The target was a TfoX N-terminal domain-containing protein from Phaeodactylibacter xiamenensis.

Target sequence: MGVVKINIYSEMTDFDTIGKSLPGSKGGSMFGLRTYNMGRKPFMMLYEGELVCRLFGQDKAAALTLPGTRLFNPRNNRMENWVQIPREQGANWLEWAAKAQATVPG

Starting nanobody, numbered sequentially along the chain: QVQLVESGGGLVQAGGSLRLSCAASGFTSAFKVVAWYRQAPGKEREWVAAIYISPNSIKYADSVKGRFTISRDNAKNTVYLQMNSLKPEDTAVYYCYVISPKVYWGQGTQVTVSA

Folding the sequences together gives this model.
Amino acid sequence: MGVVKINIYSEMTDFDTIGKSLPGSKGGSMFGLRTYNMGRKPFMMLYEGELVCRLFGQDKAAALTLPGTRLFNPRNNRMENWVQIPREQGANWLEWAAKAQATVPG
Amino acid sequence: QVQLVESGGGLVQAGGSLRLSCAASGFTSAFKVVAWYRQAPGKEREWVAAIYISPNSIKYADSVKGRFTISRDNAKNTVYLQMNSLKPEDTAVYYCYVISPKVYWGQGTQVTVSA
Repeated sequence: MGVVKINIYSEMTDFDTIGKSLPGSKGGSMFGLRTYNMGRKPFMMLYEGELVCRLFGQDKAAALTLPGTRLFNPRNNRMENWVQIPREQGANWLEWAAKAQATVPG
Repeated sequence: QVQLVESGGGLVQAGGSLRLSCAASGFTSAFKVVAWYRQAPGKEREWVAAIYISPNSIKYADSVKGRFTISRDNAKNTVYLQMNSLKPEDTAVYYCYVISPKVYWGQGTQVTVSA
């Protein structure tokens, strides 16, 4: 009758499960990496099994305090607003993905 | 136990209006996202509108922009969808959706728009 929560809890640490659950998101690609986008604008990527989210301001700063979390720096090319969040923080991935999605204009 | 209960659906003529409500109860965590989805017969469930709580943002599917308004009343723990200028293409089951901290769905309310 109301909410069925049993399946959703166990799946919210998987990149595609998270991406498909977010309002209006669509799968895509950037730099050869899998992404989820709003329209044509990516807000999260999968890199080496870790979540990379586009974050700004206080959300960026807060994410960077999480153990193991750092700026996305592929091949020593630091990307200032992309934050790489390790698998160990997987229980928090849905929340960070939603914050990243919120930043996309329109 | 957490619960999302939609109401306000029904039969309406094209050009008319309806207001959907989603009463949330039993949640112990703050909402991160609240949204409405819909599913028309023979089609996949699709997103309609969303409120992102922090950072604060409201987004709409292109098909409903200018006609639908999502809102919420924190004191009543209720999410609304005001649907104006309804078209037959808006006929669907409408589902309430929240992230708190996991994804939860309501059971849906039927909206039928006659020509």

All structures and effects on binding described here were computed predictions, not laboratory measurements.

The first trial made the swap P55N in the binder's CDR2, where Pro55 rested against Lys99 and Ala102 of a target helix. Engineered into the starting design, P55N tightened predicted binding. Asn55 formed a hydrogen bond to the backbone of Ala102, which a proline side chain cannot do. That bond probably helped offset the loss of binder Ser54's hydrogen bond to Lys99 and of some packing by binder Tyr37 and Ser57. This variant became the template, the best design so far and the base for further swaps.

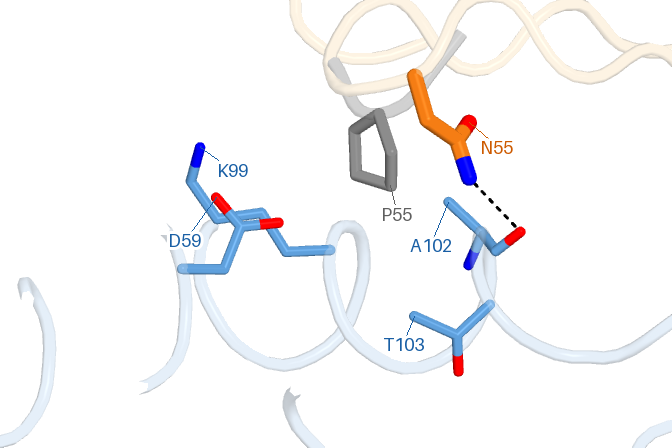
P55N beside target Lys99, Ala102 and Thr103, with the old side chain in gray, the new one in orange and target residues in blue. Dashes in these pictures mark polar contacts in a single prediction; the text follows the consensus of the predictions, so the two can differ.

Trial 2, N55V, replaced the asparagine that bonded to the backbone of target Ala102. The N55V variant was predicted to be a far worse binder than the template. Val55 lay against target Lys99 and Ala102 without the hydrogen bond, and the binder shifted, gaining contacts around target Pro23 while losing others at Glu95 and Met38. Nonpolar contact seemed a poor substitute for the bond.

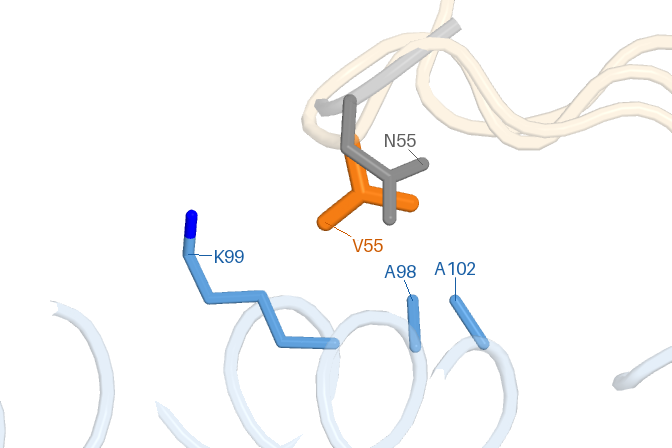
N55V near target Ala98, Lys99 and Ala102, with the old binder laid onto the new pose.

Trial 3 made S57T in CDR2. In the template, Ser57 also formed a hydrogen bond to the backbone of target Ala102. Modelled binding after S57T deteriorated sharply. Thr57 only grazed Ala102, and binder Asn55 lost its bond to that residue as well. Threonine retains a hydroxyl, so its extra methyl group probably spoiled the geometry that these bonds needed.

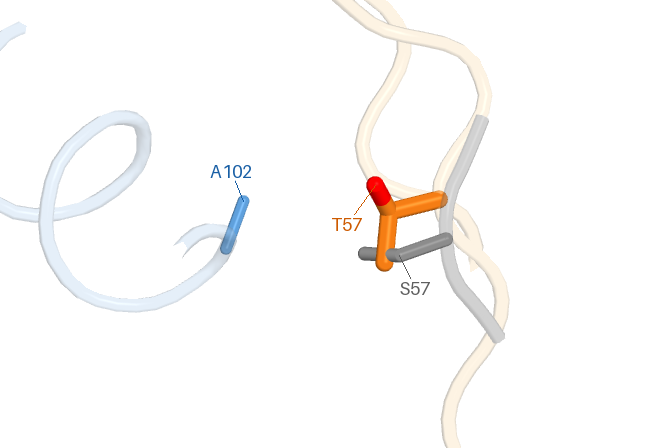
S57T next to target Ala102.

In trial 4, Y52R replaced a CDR2 tyrosine that hydrogen-bonded to target Gln101 and lay against both Gln101 and Ala102. Relative to the template, predicted binding fell steeply. The binder could no longer be placed reliably on the target. A flexible, charged arginine was presumably unable to reproduce the fit of a flat ring against the helix.

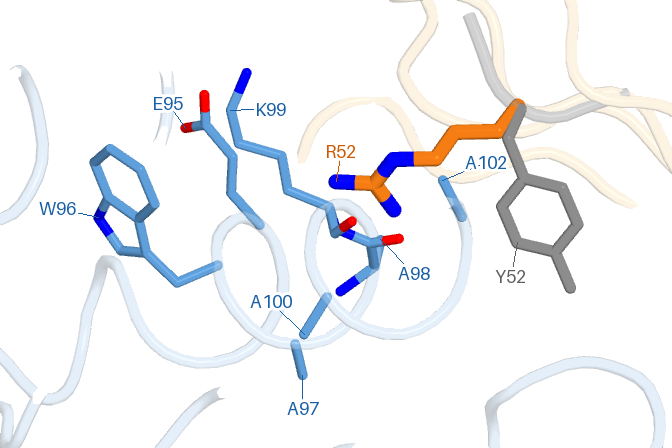
Y52R laid onto the earlier design's pose, near target Glu95, Ala98, Lys99 and Ala102.

Trial 5, S57G, removed the CDR2 side chain at the hydrogen bond with target Ala102. The swap was a loss for predicted binding. Gly57 made no lasting contact with the target, while binder Lys59 stopped leaning on Ala102 and binder Trp47 parted from target Met38. The missing hydroxyl, perhaps with added backbone flexibility, was the likely cause.

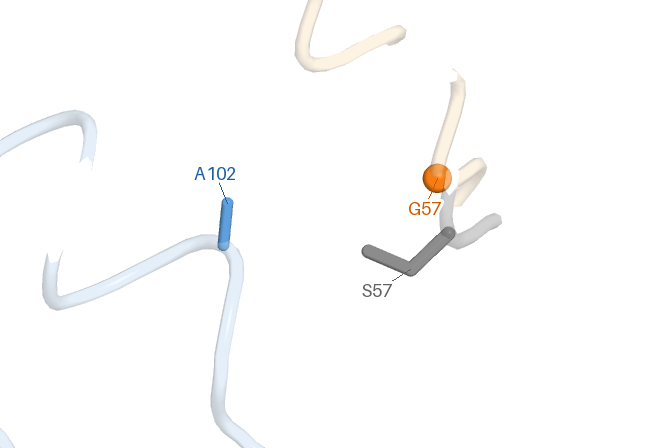
S57G beside target Ala102.

Trial 6 introduced S54Q at a CDR2 serine that only brushed target Lys99 and Ala102. Built into the template, S54Q greatly loosened modelled binding. No dependable bound arrangement emerged. The serine's faint contacts did not explain so large an effect, though the loop may have needed a small residue there to hold its shape.

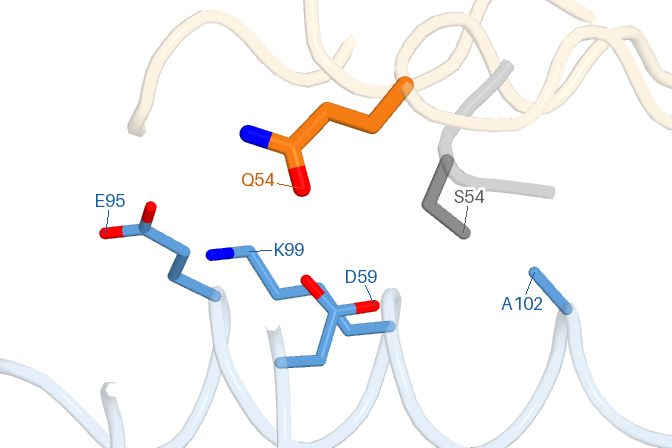
S54Q with target Asp59, Glu95, Lys99 and Ala102.

Trial 7 made V33I in CDR1, where Val33 lightly touched target Pro23 and Ala98. The V33I variant was computed to be a much poorer binder than the template. Ile33 pressed more fully on both residues, and binder Ala35, Tyr37 and Tyr52 gained contacts with Pro23, but the salt bridge from binder Lys32 to target Glu95 disappeared. The added bulk may have changed how the binder sat, at a cost that the extra packing did not repay.

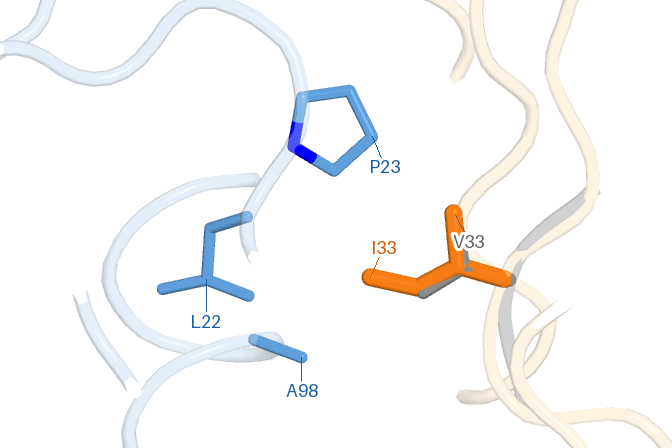
V33I near target Leu22, Pro23 and Ala98, with the old binder laid onto the new pose.

In trial 8, Y97F took the hydroxyl off a CDR3 tyrosine that hydrogen-bonded to the backbone of target Ser21 and rested on Pro23. Predicted binding after Y97F deteriorated. Phe97 kept the ring contact with Pro23 but lost the bond. With no other contact changing, this suggested that the hydroxyl itself contributed.

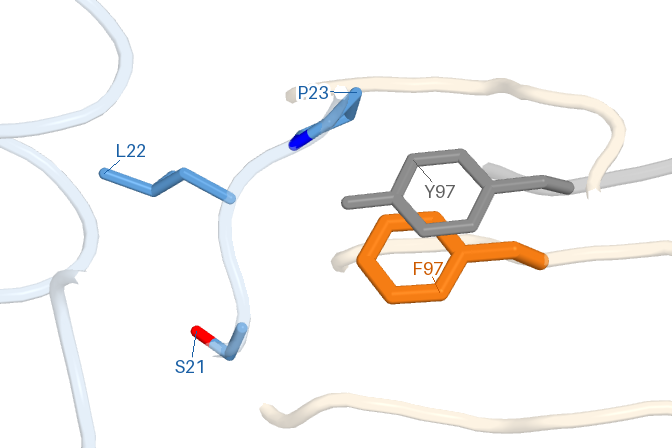
Y97F beside target Ser21, Leu22 and Pro23.

Trial 9, S57M, returned to the CDR2 serine bonded to the backbone of target Ala102. Compared with the template, computed binding dropped heavily. Met57 made only glancing contact with Ala102, and binder Lys59 lost its packing there. As with threonine, added bulk without the hydrogen bond appeared to cost more than having no side chain at all.

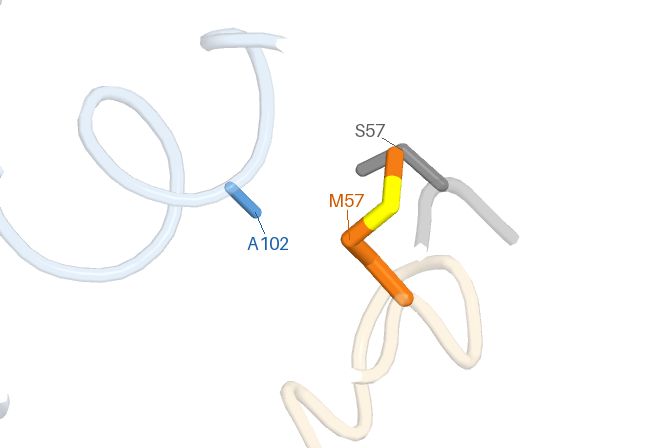
S57M next to target Ala102.

Trial 10 made A50L in CDR2, where the methyl group of Ala50 sat against target Pro23. A50L was a large loss for predicted binding, and the binder's position on the target became uncertain. Alanine already reached the proline, so leucine probably had no room and held the surfaces apart.

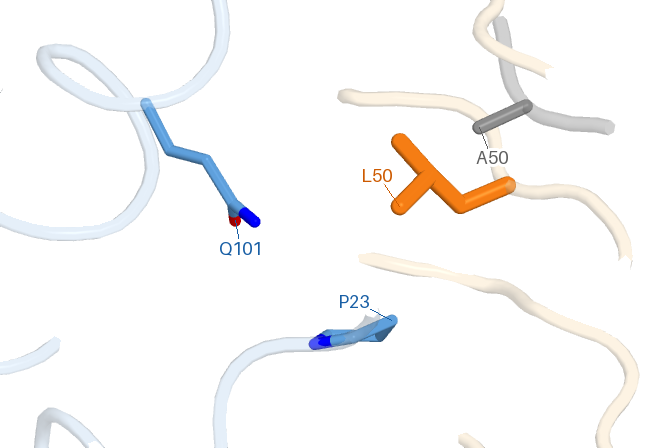
A50L with target Pro23 and Gln101.

Trial 11, Y97V, replaced the CDR3 tyrosine that lay on target Pro23 and bonded to the Ser21 backbone. Introduced into the template, Y97V severely weakened modelled binding, leaving no trustworthy structure of the complex. Phenylalanine had been less damaging, which suggested that the ring mattered in addition to the hydroxyl. The short, branched valine offered neither.

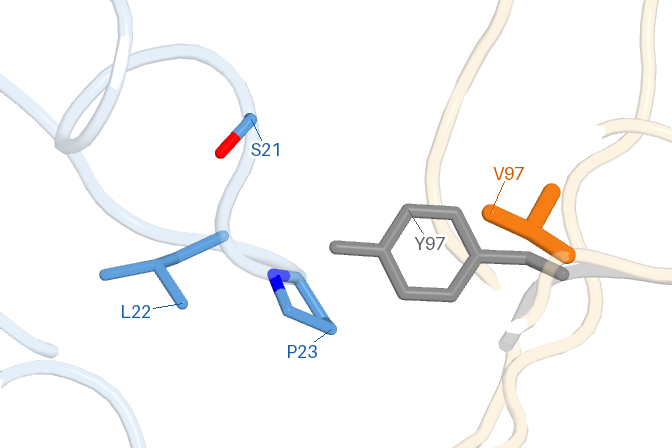
Y97V laid onto the earlier design's pose, near target Ser21, Leu22 and Pro23.

In trial 12, N55L exchanged the CDR2 asparagine bonded to the backbone of target Ala102 for a nonpolar residue of similar size. The N55L variant was predicted to bind far worse than the template. Leu55 touched target Ala102 and Thr103 without the bond, and the binder gained contacts around target Pro23, as it had with valine. Asparagine had now outperformed proline, valine and leucine, pointing to its polar amide as the useful feature.

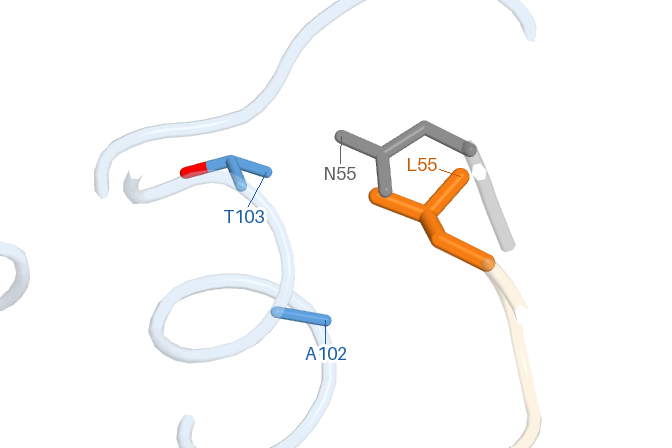
N55L beside target Ala102 and Thr103.

Trial 13 made P101R in CDR3, where Pro101 had only marginal contact with target Leu94. Computed binding after P101R improved. Arg101 merely skimmed target Met12 and Leu94, so the contacts did not explain the gain. Freeing the loop from proline's backbone constraint or adding a positive charge might have helped. The swap joined P55N in the template.

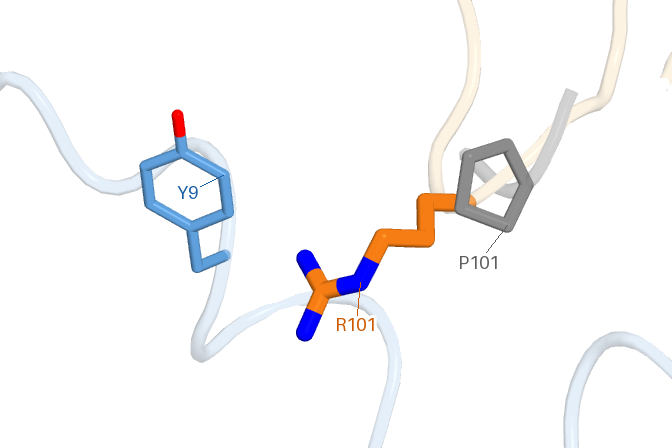
P101R with target Tyr9.

Trial 14, V103P, changed a CDR3 valine that was just in reach of target Met12 and Ser21. Relative to the template, predicted binding strengthened. Pro103 settled against Met12, as did binder Lys102, while binder Lys32 gained contact with target Leu94 and binder Ala35 with target Pro23. The rigid proline may have held CDR3 in a shape that fitted this largely nonpolar surface. V103P was carried forward with P55N+P101R.

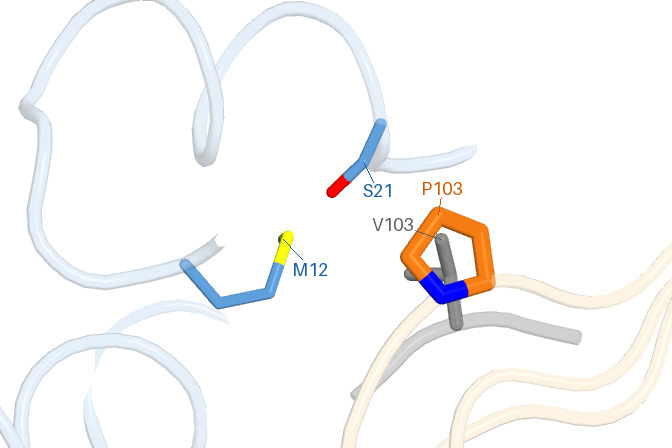
V103P beside target Met12 and Ser21.

Trial 15 made S57N at the CDR2 serine, which still bonded to the backbone of target Ala102. S57N was roughly neutral for predicted binding. Asn57 kept the hydrogen bond that threonine, glycine and methionine had all lost, so retaining the bond seemed more important than matching serine's size. The template kept Ser57.

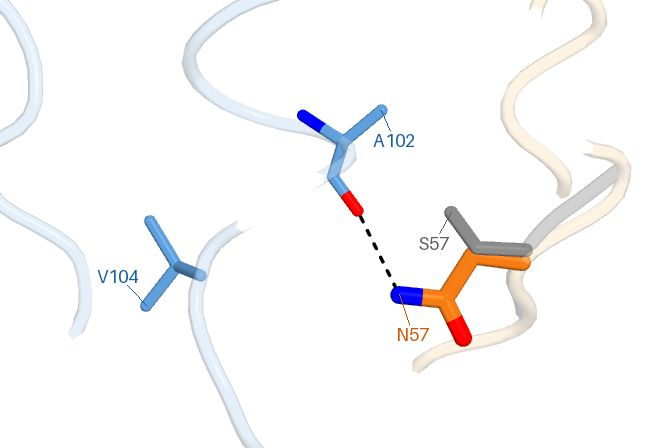
S57N with target Ala102 and Val104.

In trial 16, I99E replaced a CDR3 isoleucine nestled against target Leu22 and Leu94. Engineered into the template, I99E drastically loosened predicted binding, and no reliable binding mode was found. Placing a carboxylate against these leucines would probably strip it of water without supplying a polar partner.

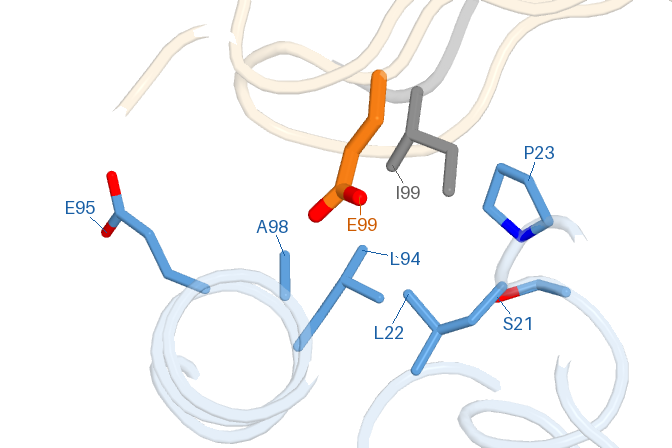
I99E among target Leu22, Pro23, Leu94, Glu95 and Ala98.

Trial 17 made A35Y in CDR1, where Ala35 lay against target Pro23. The A35Y variant was modelled as a far weaker binder than the template and could not be positioned with any certainty. As with leucine at binder position 50, the larger side chain most likely crowded the space that Pro23 occupied.

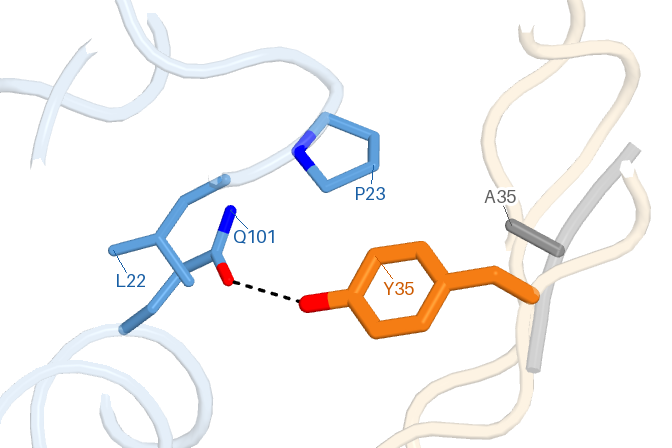
A35Y near target Leu22, Pro23 and Gln101.

The best design overall was P55N+P101R+V103P. It was predicted to bind far better than the starting nanobody, and its interface was modelled with confidence.

Final sequence: QVQLVESGGGLVQAGGSLRLSCAASGFTSAFKVVAWYRQAPGKEREWVAAIYISNNSIKYADSVKGRFTISRDNAKNTVYLQMNSLKPEDTAVYYCYVISRKPYWGQGTQVTVSA

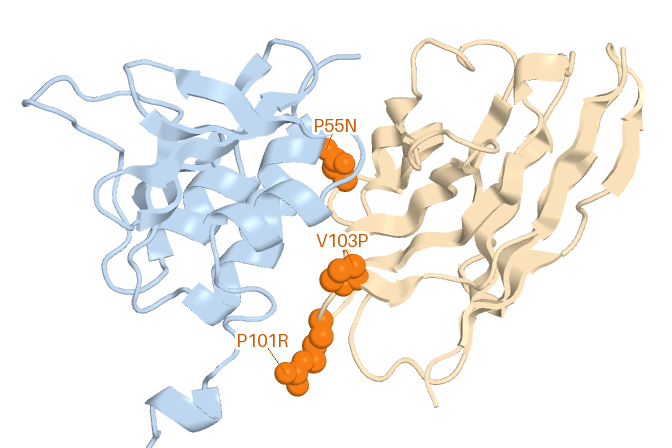
The whole final complex, with the target in pale blue, the binder in pale orange and the side chains of P55N+P101R+V103P as orange spheres.

The predictions favored a binder that closely cradled target Pro23 between small side chains (Val33, Ala35 and Ala50) and aromatic ones (Tyr37, Trp47 and Tyr97). Tyr97 did best with both its ring and its hydroxyl, which reached the backbone of target Ser21. Nearby, they favored nonpolar contact, with binder Ile99 against target Leu22 and Leu94 and binder Pro103 against target Met12. Arginine was preferred to proline at binder position 101, for reasons that remained unclear.

Around target Gln101 to Val104, the predictions favored hydrogen bonding from CDR2: Tyr52 to Gln101, serine or asparagine at position 57 to the Ala102 backbone, and Lys59 to the backbones of Ala102 and Val104. Asparagine was the best residue tried at binder position 55, although its bond to Ala102 was not evident in the final complex.

The binder changes to avoid were extra bulk at positions 33, 35, 50 and 54, nonpolar residues at 55, loss of the hydrogen bond at 57, removal of the ring at 52 or 97, and a negative charge at 99. Several variants gained contacts around target Pro23 and still had much weaker predicted binding, so added packing did not appear to make up for a lost hydrogen bond or salt bridge.